# A minibinder against a RusA family endonuclease

The target, a RusA family endonuclease: MKVFLVIDGEPVGKERPRMNSITKRIYTPNKTRDYEELIKWLYQSKVKYRFTGYIKMTLRCYYSIAKSNSKKIKEQKRNNVLRPNKKPDIDNVVKIIADSLNEIAYKDDTQIVEVVASKYYSDKPRVEVILEDVI

The starting binder, 71 residues long: QNYKIEFSLEDGKVVFKVEGDKDVDVSALAQEAFLMLLAFARAHGISVSELKKDAPEILAQIERELERLQQ

The site spans a helical stretch of the target, from Asn30 to Lys46, and a neighboring strand carrying Val6, Ile7 and Asp8. Here the target offers hydrophobic Leu38, Trp41 and Leu42 alongside acidic Asp8, Asp34 and Glu37. The binder meets this surface mainly with its first helix, helped by its second.

All structures here are computed, and every statement about binding is a prediction from a modeled interface, not a measurement. Each variant is made from the parent, the best design up to that point, and compared with it.

## The first helix and its surroundings

What happens when binder Leu35, which rests against target Asp34 and Leu38, takes the mutation Leu35Phe?

The variant is far less likely to bind, by the model, and the parent stays. The binder can no longer be placed on the target with confidence. Phenylalanine is hydrophobic too, so the trouble probably lies in fitting a larger, rigid ring against the target helix.

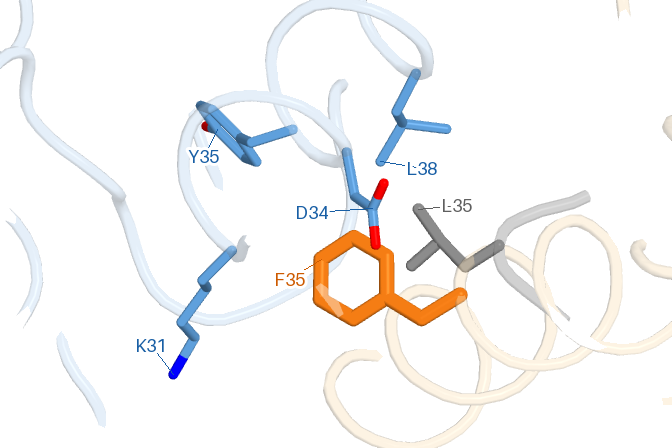
Leu35Phe, with the old side chain in gray, the new one in orange, and target Lys31, Asp34, Tyr35 and Leu38 in blue. Here and below, any dashes link polar atoms that lie close in one sampled model; a bond that most other predictions lack is treated as absent in the text.

What does Glu32Lys do, reversing the charge of a first-helix residue that has no lasting contact with the target?

It makes binding more likely in the model, and this variant becomes the parent. The lysine finds no steady partner here either, so direct contacts do not explain the gain. A positive charge may simply suit this acidic site better than a negative one.

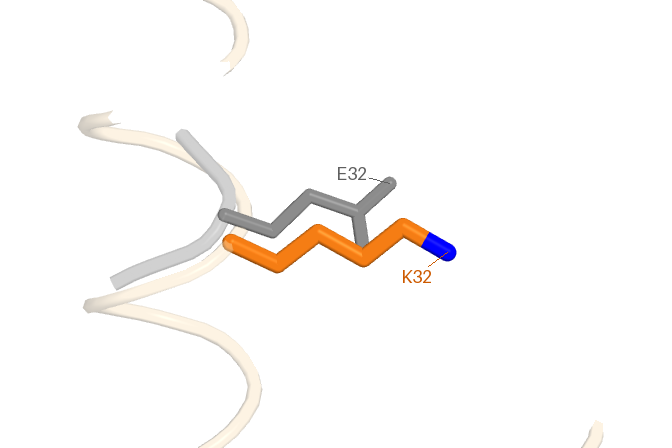
Glu32Lys, with no target residue close enough to draw.

Binder Asp21 sits in a loop and has no regular partner on the target. How does Asp21Ser fare?

The predicted chance of binding hardly moves, and the parent is kept. Serine also stays out of the interface, which suggests that removing a negative charge does not help just anywhere.

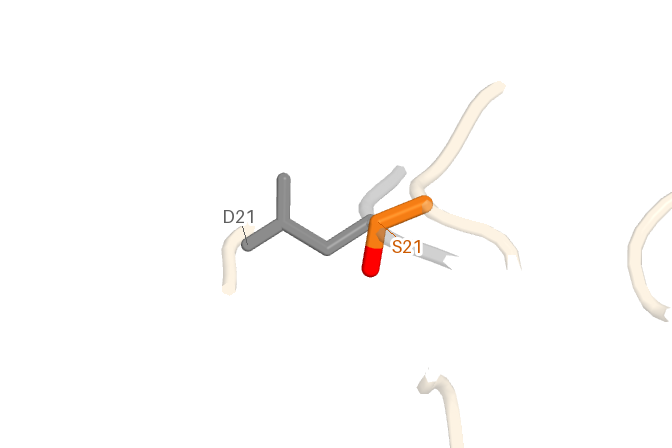
Asp21Ser, shown without any nearby target residue.

And Ile62Met, at a position in the binder's second helix that does not engage the target?

The model finds it about as likely to bind as the parent, so Ile62 remains. Methionine adds no contact. Elsewhere, a salt bridge from binder Asp25 to target Lys124 disappears, at no evident cost in this variant.

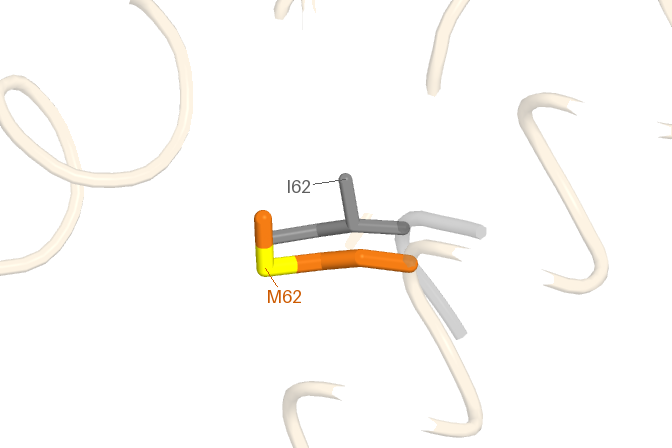
Ile62Met, with no target residue in range.

Binder Pro56, also in the second helix, has no stable target contact. What comes of Pro56Ala?

Binding is about equally likely by the model, and the mutation is not kept. Alanine usually suits a helix better than proline, but it does not engage the target here. A new salt bridge between binder Glu63 and target Lys46 brings no clear benefit.

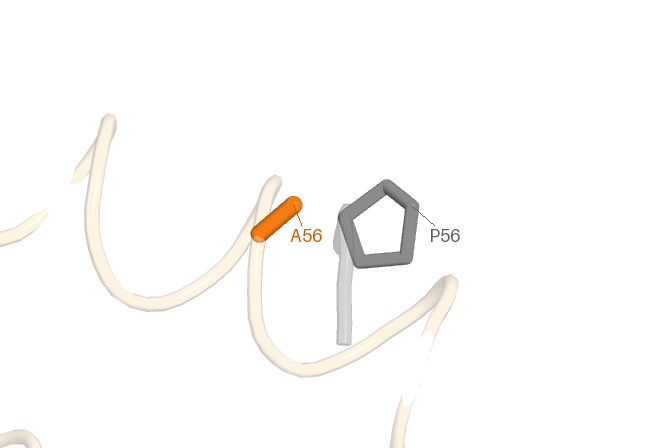
Pro56Ala, with no target residue near enough to appear.

## The loop and the middle of the first helix

In the loop before the first helix, binder Asp25 forms a salt bridge with target Lys124. What follows from Asp25Gly?

This variant is less likely to bind, according to the model, and is set aside. Glycine has no side chain to pair with the lysine. Since Ile62Met loses the same bridge without penalty, added loop flexibility or the missing charge itself may also matter.

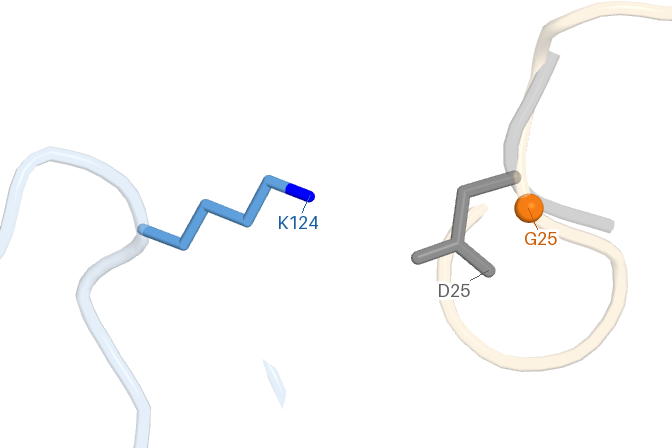
Asp25Gly beside target Lys124.

Binder Gln31 hydrogen-bonds to the backbone of target Val6 and Asp8 and to the Asp8 side chain, while nestling against target Ile7, Asp8, Leu38 and Leu42. What is the effect of Gln31Phe?

Predicted binding becomes far less likely, and Gln31 stays. No reliable arrangement of the complex emerges. A phenyl ring cannot make the amide's hydrogen bonds, so it would probably crowd the target strand while leaving its polar groups unpaired.

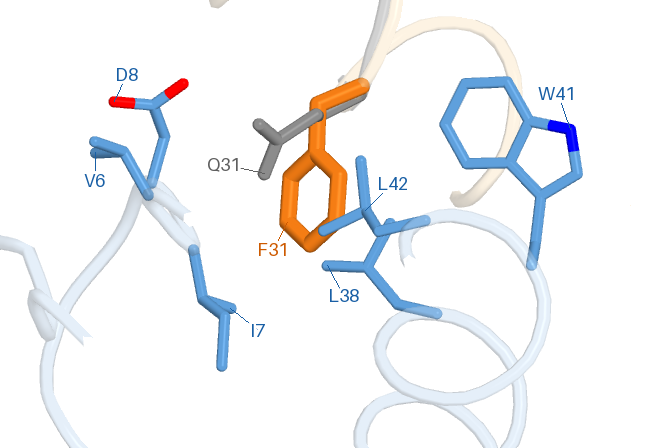
Gln31Phe laid onto the parent's pose, among target Val6, Ile7, Asp8, Leu38, Trp41 and Leu42.

What about Asp25Glu, which lengthens the binder side chain paired with target Lys124 while keeping its charge?

The model rates it less likely to bind, so the parent stands. Glutamate only grazes the lysine. Taken with the glycine result, this suggests that the loop needs aspartate's particular reach and shape, and that charge alone is not enough.

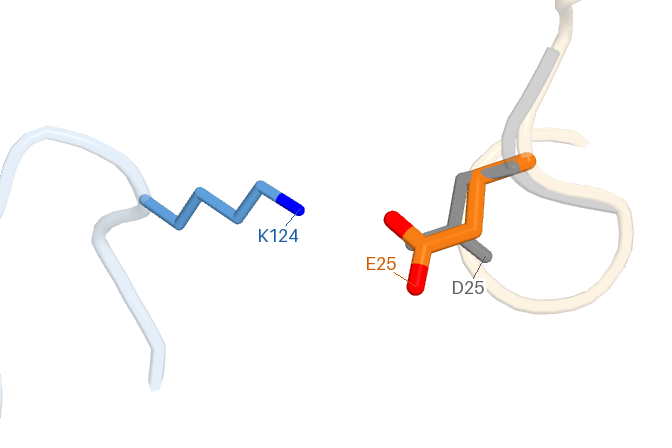
Asp25Glu with target Lys124.

How does Leu35Ile compare, reshaping the binder side chain that lies against target Asp34 and Leu38?

It leaves the predicted likelihood of binding essentially unchanged, and Leu35 is retained. Isoleucine touches the same two residues. Binder Val48 now meets target Glu37, while binder Leu59 parts from target Trp41. The position appears to accept an aliphatic side chain of leucine's size with either branching pattern.

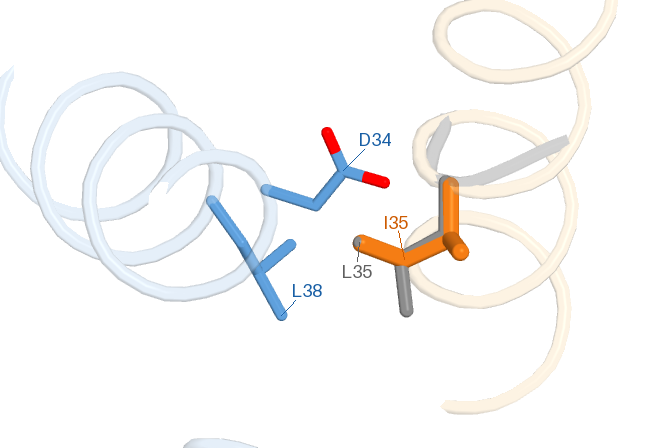
Leu35Ile next to target Asp34 and Leu38.

What if Gln31Arg and Leu35Tyr come together, replacing both the binder's hydrogen-bonding partner for the target strand and its leucine against target Asp34 and Leu38?

The pair is far less likely to bind in the model and is dropped. The binder's position on the target becomes uncertain. Neither mutation can be blamed alone, though both add bulk at positions where phenylalanine also fares poorly.

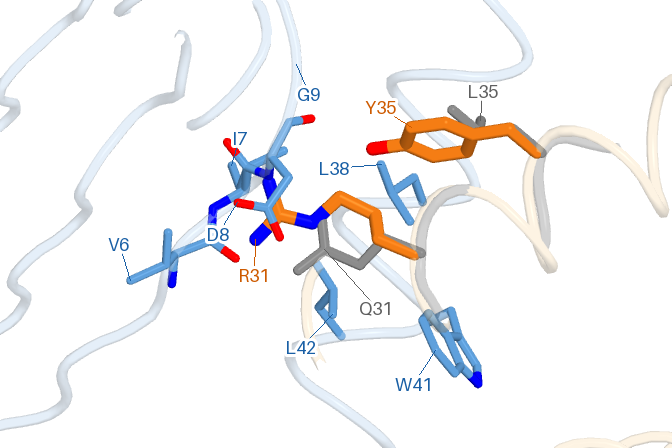
Gln31Arg and Leu35Tyr laid onto the parent's pose, with target Val6, Ile7, Asp8, Gly9, Leu38, Trp41 and Leu42.

## The contact helix and the supporting fold

Binder Ser27 hydrogen-bonds to target Lys46, while binder Val48 in the second helix has no consistent target contact. What do Ser27Asp and Val48Ser do together?

They raise the modeled likelihood of binding, and both pass into the new parent. Asp27 only brushes target Lys46, Ser48 has no steady partner, and binder Gln31 loses its hydrogen bond to the side chain of target Asp8. These contacts do not account for the gain. Attraction between Asp27 and the lysine is plausible, but either mutation could be responsible.

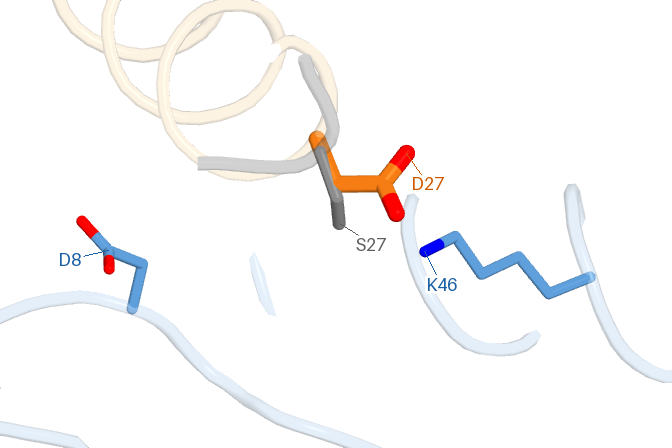
Ser27Asp with target Asp8 and Lys46.

Binder Leu35 still rests on target Asp34 and Leu38, and binder Gln61 lies outside the interface. How does Leu35Phe with Gln61Arg turn out?

By the model, binding is far less likely, and neither mutation is kept. Phe35 touches target Asp34, Tyr35 and Leu38, binder Lys32 gains a salt bridge with target Asp8, and Arg61 makes no lasting contact. More contacts need not mean a better fit. The ring is the likelier cause, given the earlier result for Leu35Phe alone.

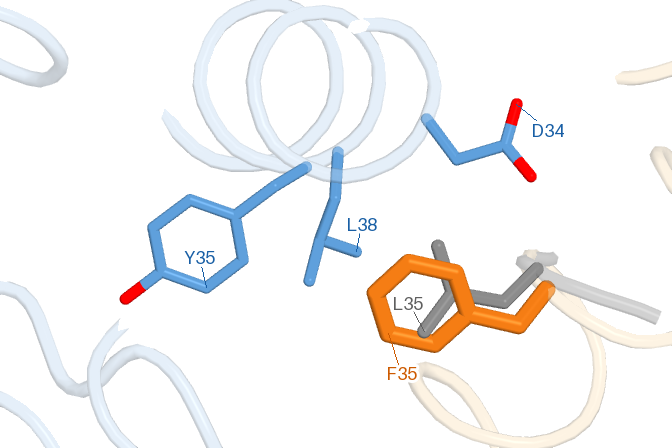
Leu35Phe with target Asp34, Tyr35 and Leu38.

Gly20, in the binder's second strand, has no steady contact with the target. What does Gly20Met bring?

The variant is about as likely to bind as the parent, the model says, so glycine stays. Methionine does not engage the target. A hydrogen bond appears between the backbone of binder Ala55 and target Trp41, without apparent advantage.

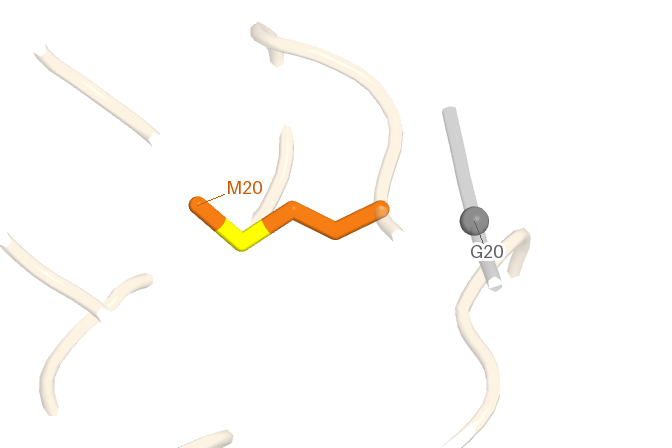
Gly20Met, with no target residue close enough to show.

## The first helix opposite target Trp41 and Asp34

Binder Ala30 lightly touches target Trp41, and binder Lys32 has no stable partner in the parent. What results from Ala30Gln with Lys32Ile?

The modeled chance of binding falls sharply, and the parent is unchanged. The complex has no dependable pose to inspect. A polar amide beside the tryptophan could be unfavorable, as could losing a positive charge near an acidic surface, but this variant cannot separate the two.

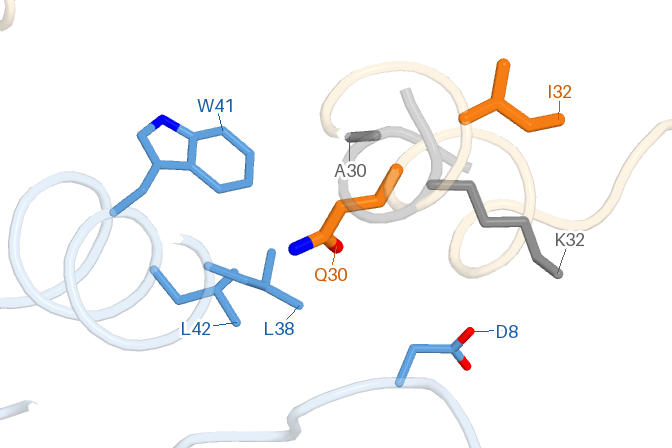
Ala30Gln and Lys32Ile laid onto the parent's pose, near target Asp8, Leu38, Trp41 and Leu42.

Binder Arg42 leans on target Asn30 and forms a salt bridge with target Asp34. Where does Arg42Lys leave the design?

It is less likely to bind, by the model, and arginine is retained. Lysine makes only glancing contact with Asn30, and the bridge is gone. Arginine's longer reach and broad guanidinium group probably let it serve both partners at once.

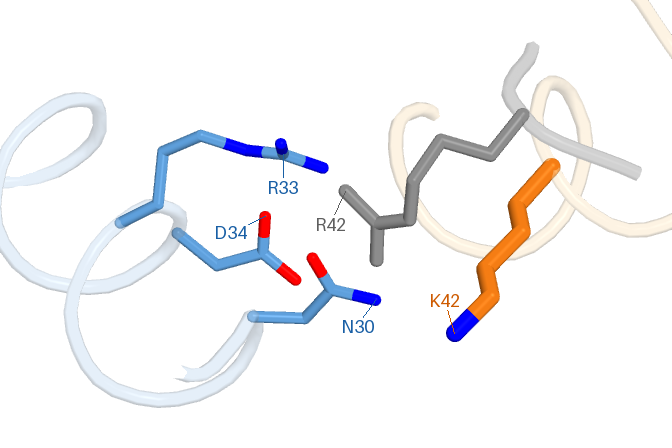
Arg42Lys with target Asn30, Arg33 and Asp34.

What happens with Ala30Ile, which enlarges the binder side chain that just reaches target Trp41?

The model judges this variant more likely to bind, and it becomes the parent. Ile30 sits against the tryptophan, and binder Lys32 forms a salt bridge with target Asp8. The larger hydrophobic group likely covers a part of the indole ring that alanine leaves exposed.

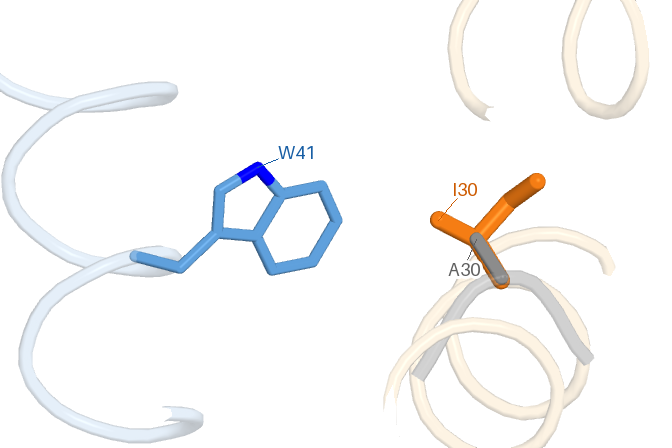
Ala30Ile beside target Trp41.

Binder Asp27 now forms a salt bridge with target Lys46, while binder Arg42 still meets target Asn30 and Asp34. How do Asp27Thr and Arg42Ser fare as a pair?

Binding is predicted to be far less likely, so both are discarded. The binder finds no convincing placement. Removing the charged partners of two salt bridges, near opposite ends of the helix, is a plausible cause, though each mutation's share is unknown.

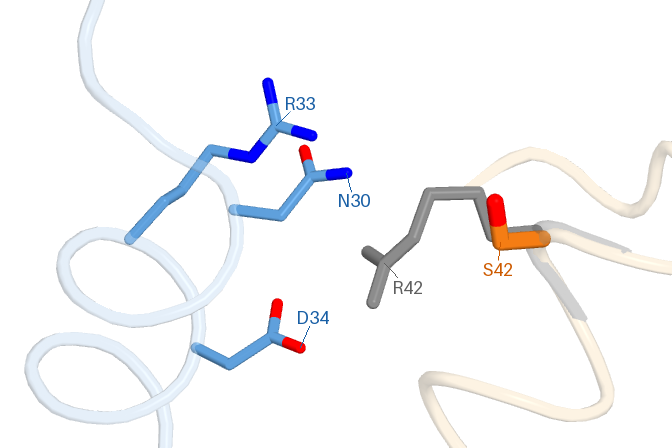
Arg42Ser laid onto the parent's pose, with target Asn30, Arg33 and Asp34.

Met36 lies in the binder's first helix without a regular target contact. What does Met36Gln do?

It leaves the design far less likely to bind in the model, and Met36 stays. Glutamine has no steady target contact either, so the interface offers no explanation. Methionine may support the binder's own hydrophobic packing in a way that a polar amide cannot.

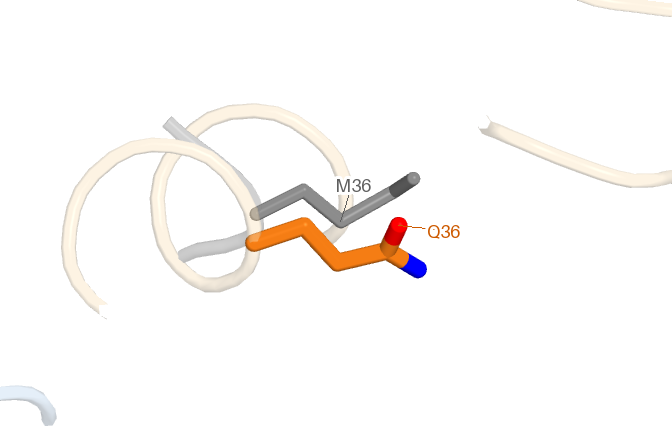
Met36Gln, with no target residue within drawing distance.

## The interface as a whole

The best design carries Ser27Asp, Ala30Ile, Glu32Lys and Val48Ser. By the model, it is far more likely to bind than the starting binder, and its interface is predicted with confidence.

Its sequence is: QNYKIEFSLEDGKVVFKVEGDKDVDVDALIQKAFLMLLAFARAHGISSSELKKDAPEILAQIERELERLQQ

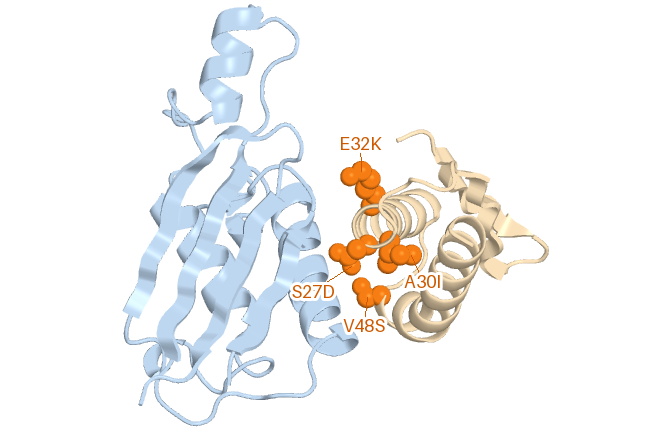
The whole final complex, with the target in pale blue, the binder in pale orange, and side chains that differ from the start as orange spheres.

What does this target want from a binder?

The predictions favor a helix that combines a polar anchor with closely fitted hydrophobic side chains. Binder Gln31 supplies an amide for the backbone of target Val6 and Asp8. Binder Ile30, Phe34 and Leu59 gather around target Trp41, with isoleucine preferred to alanine at position 30. Binder position 35 suits leucine or isoleucine against target Asp34 and Leu38, and the binder's own Leu38 adds packing against target Asp34.

Around this center, the predictions favor complementary charges: binder Asp25 with target Lys124, binder Asp27 with target Lys46, binder Lys32 with target Asp8, and binder Arg42 with target Asp34. Shape seems to matter as well, since glutamate at binder position 25 and lysine at 42 both fall short despite keeping the charge.

The predictions argue against aromatic rings at binder position 35, bulky replacements for Gln31, glycine at 25, and removing the charges at 27 and 42 together. They also favor keeping binder Met36, a reminder that a residue can matter without any steady contact with the target.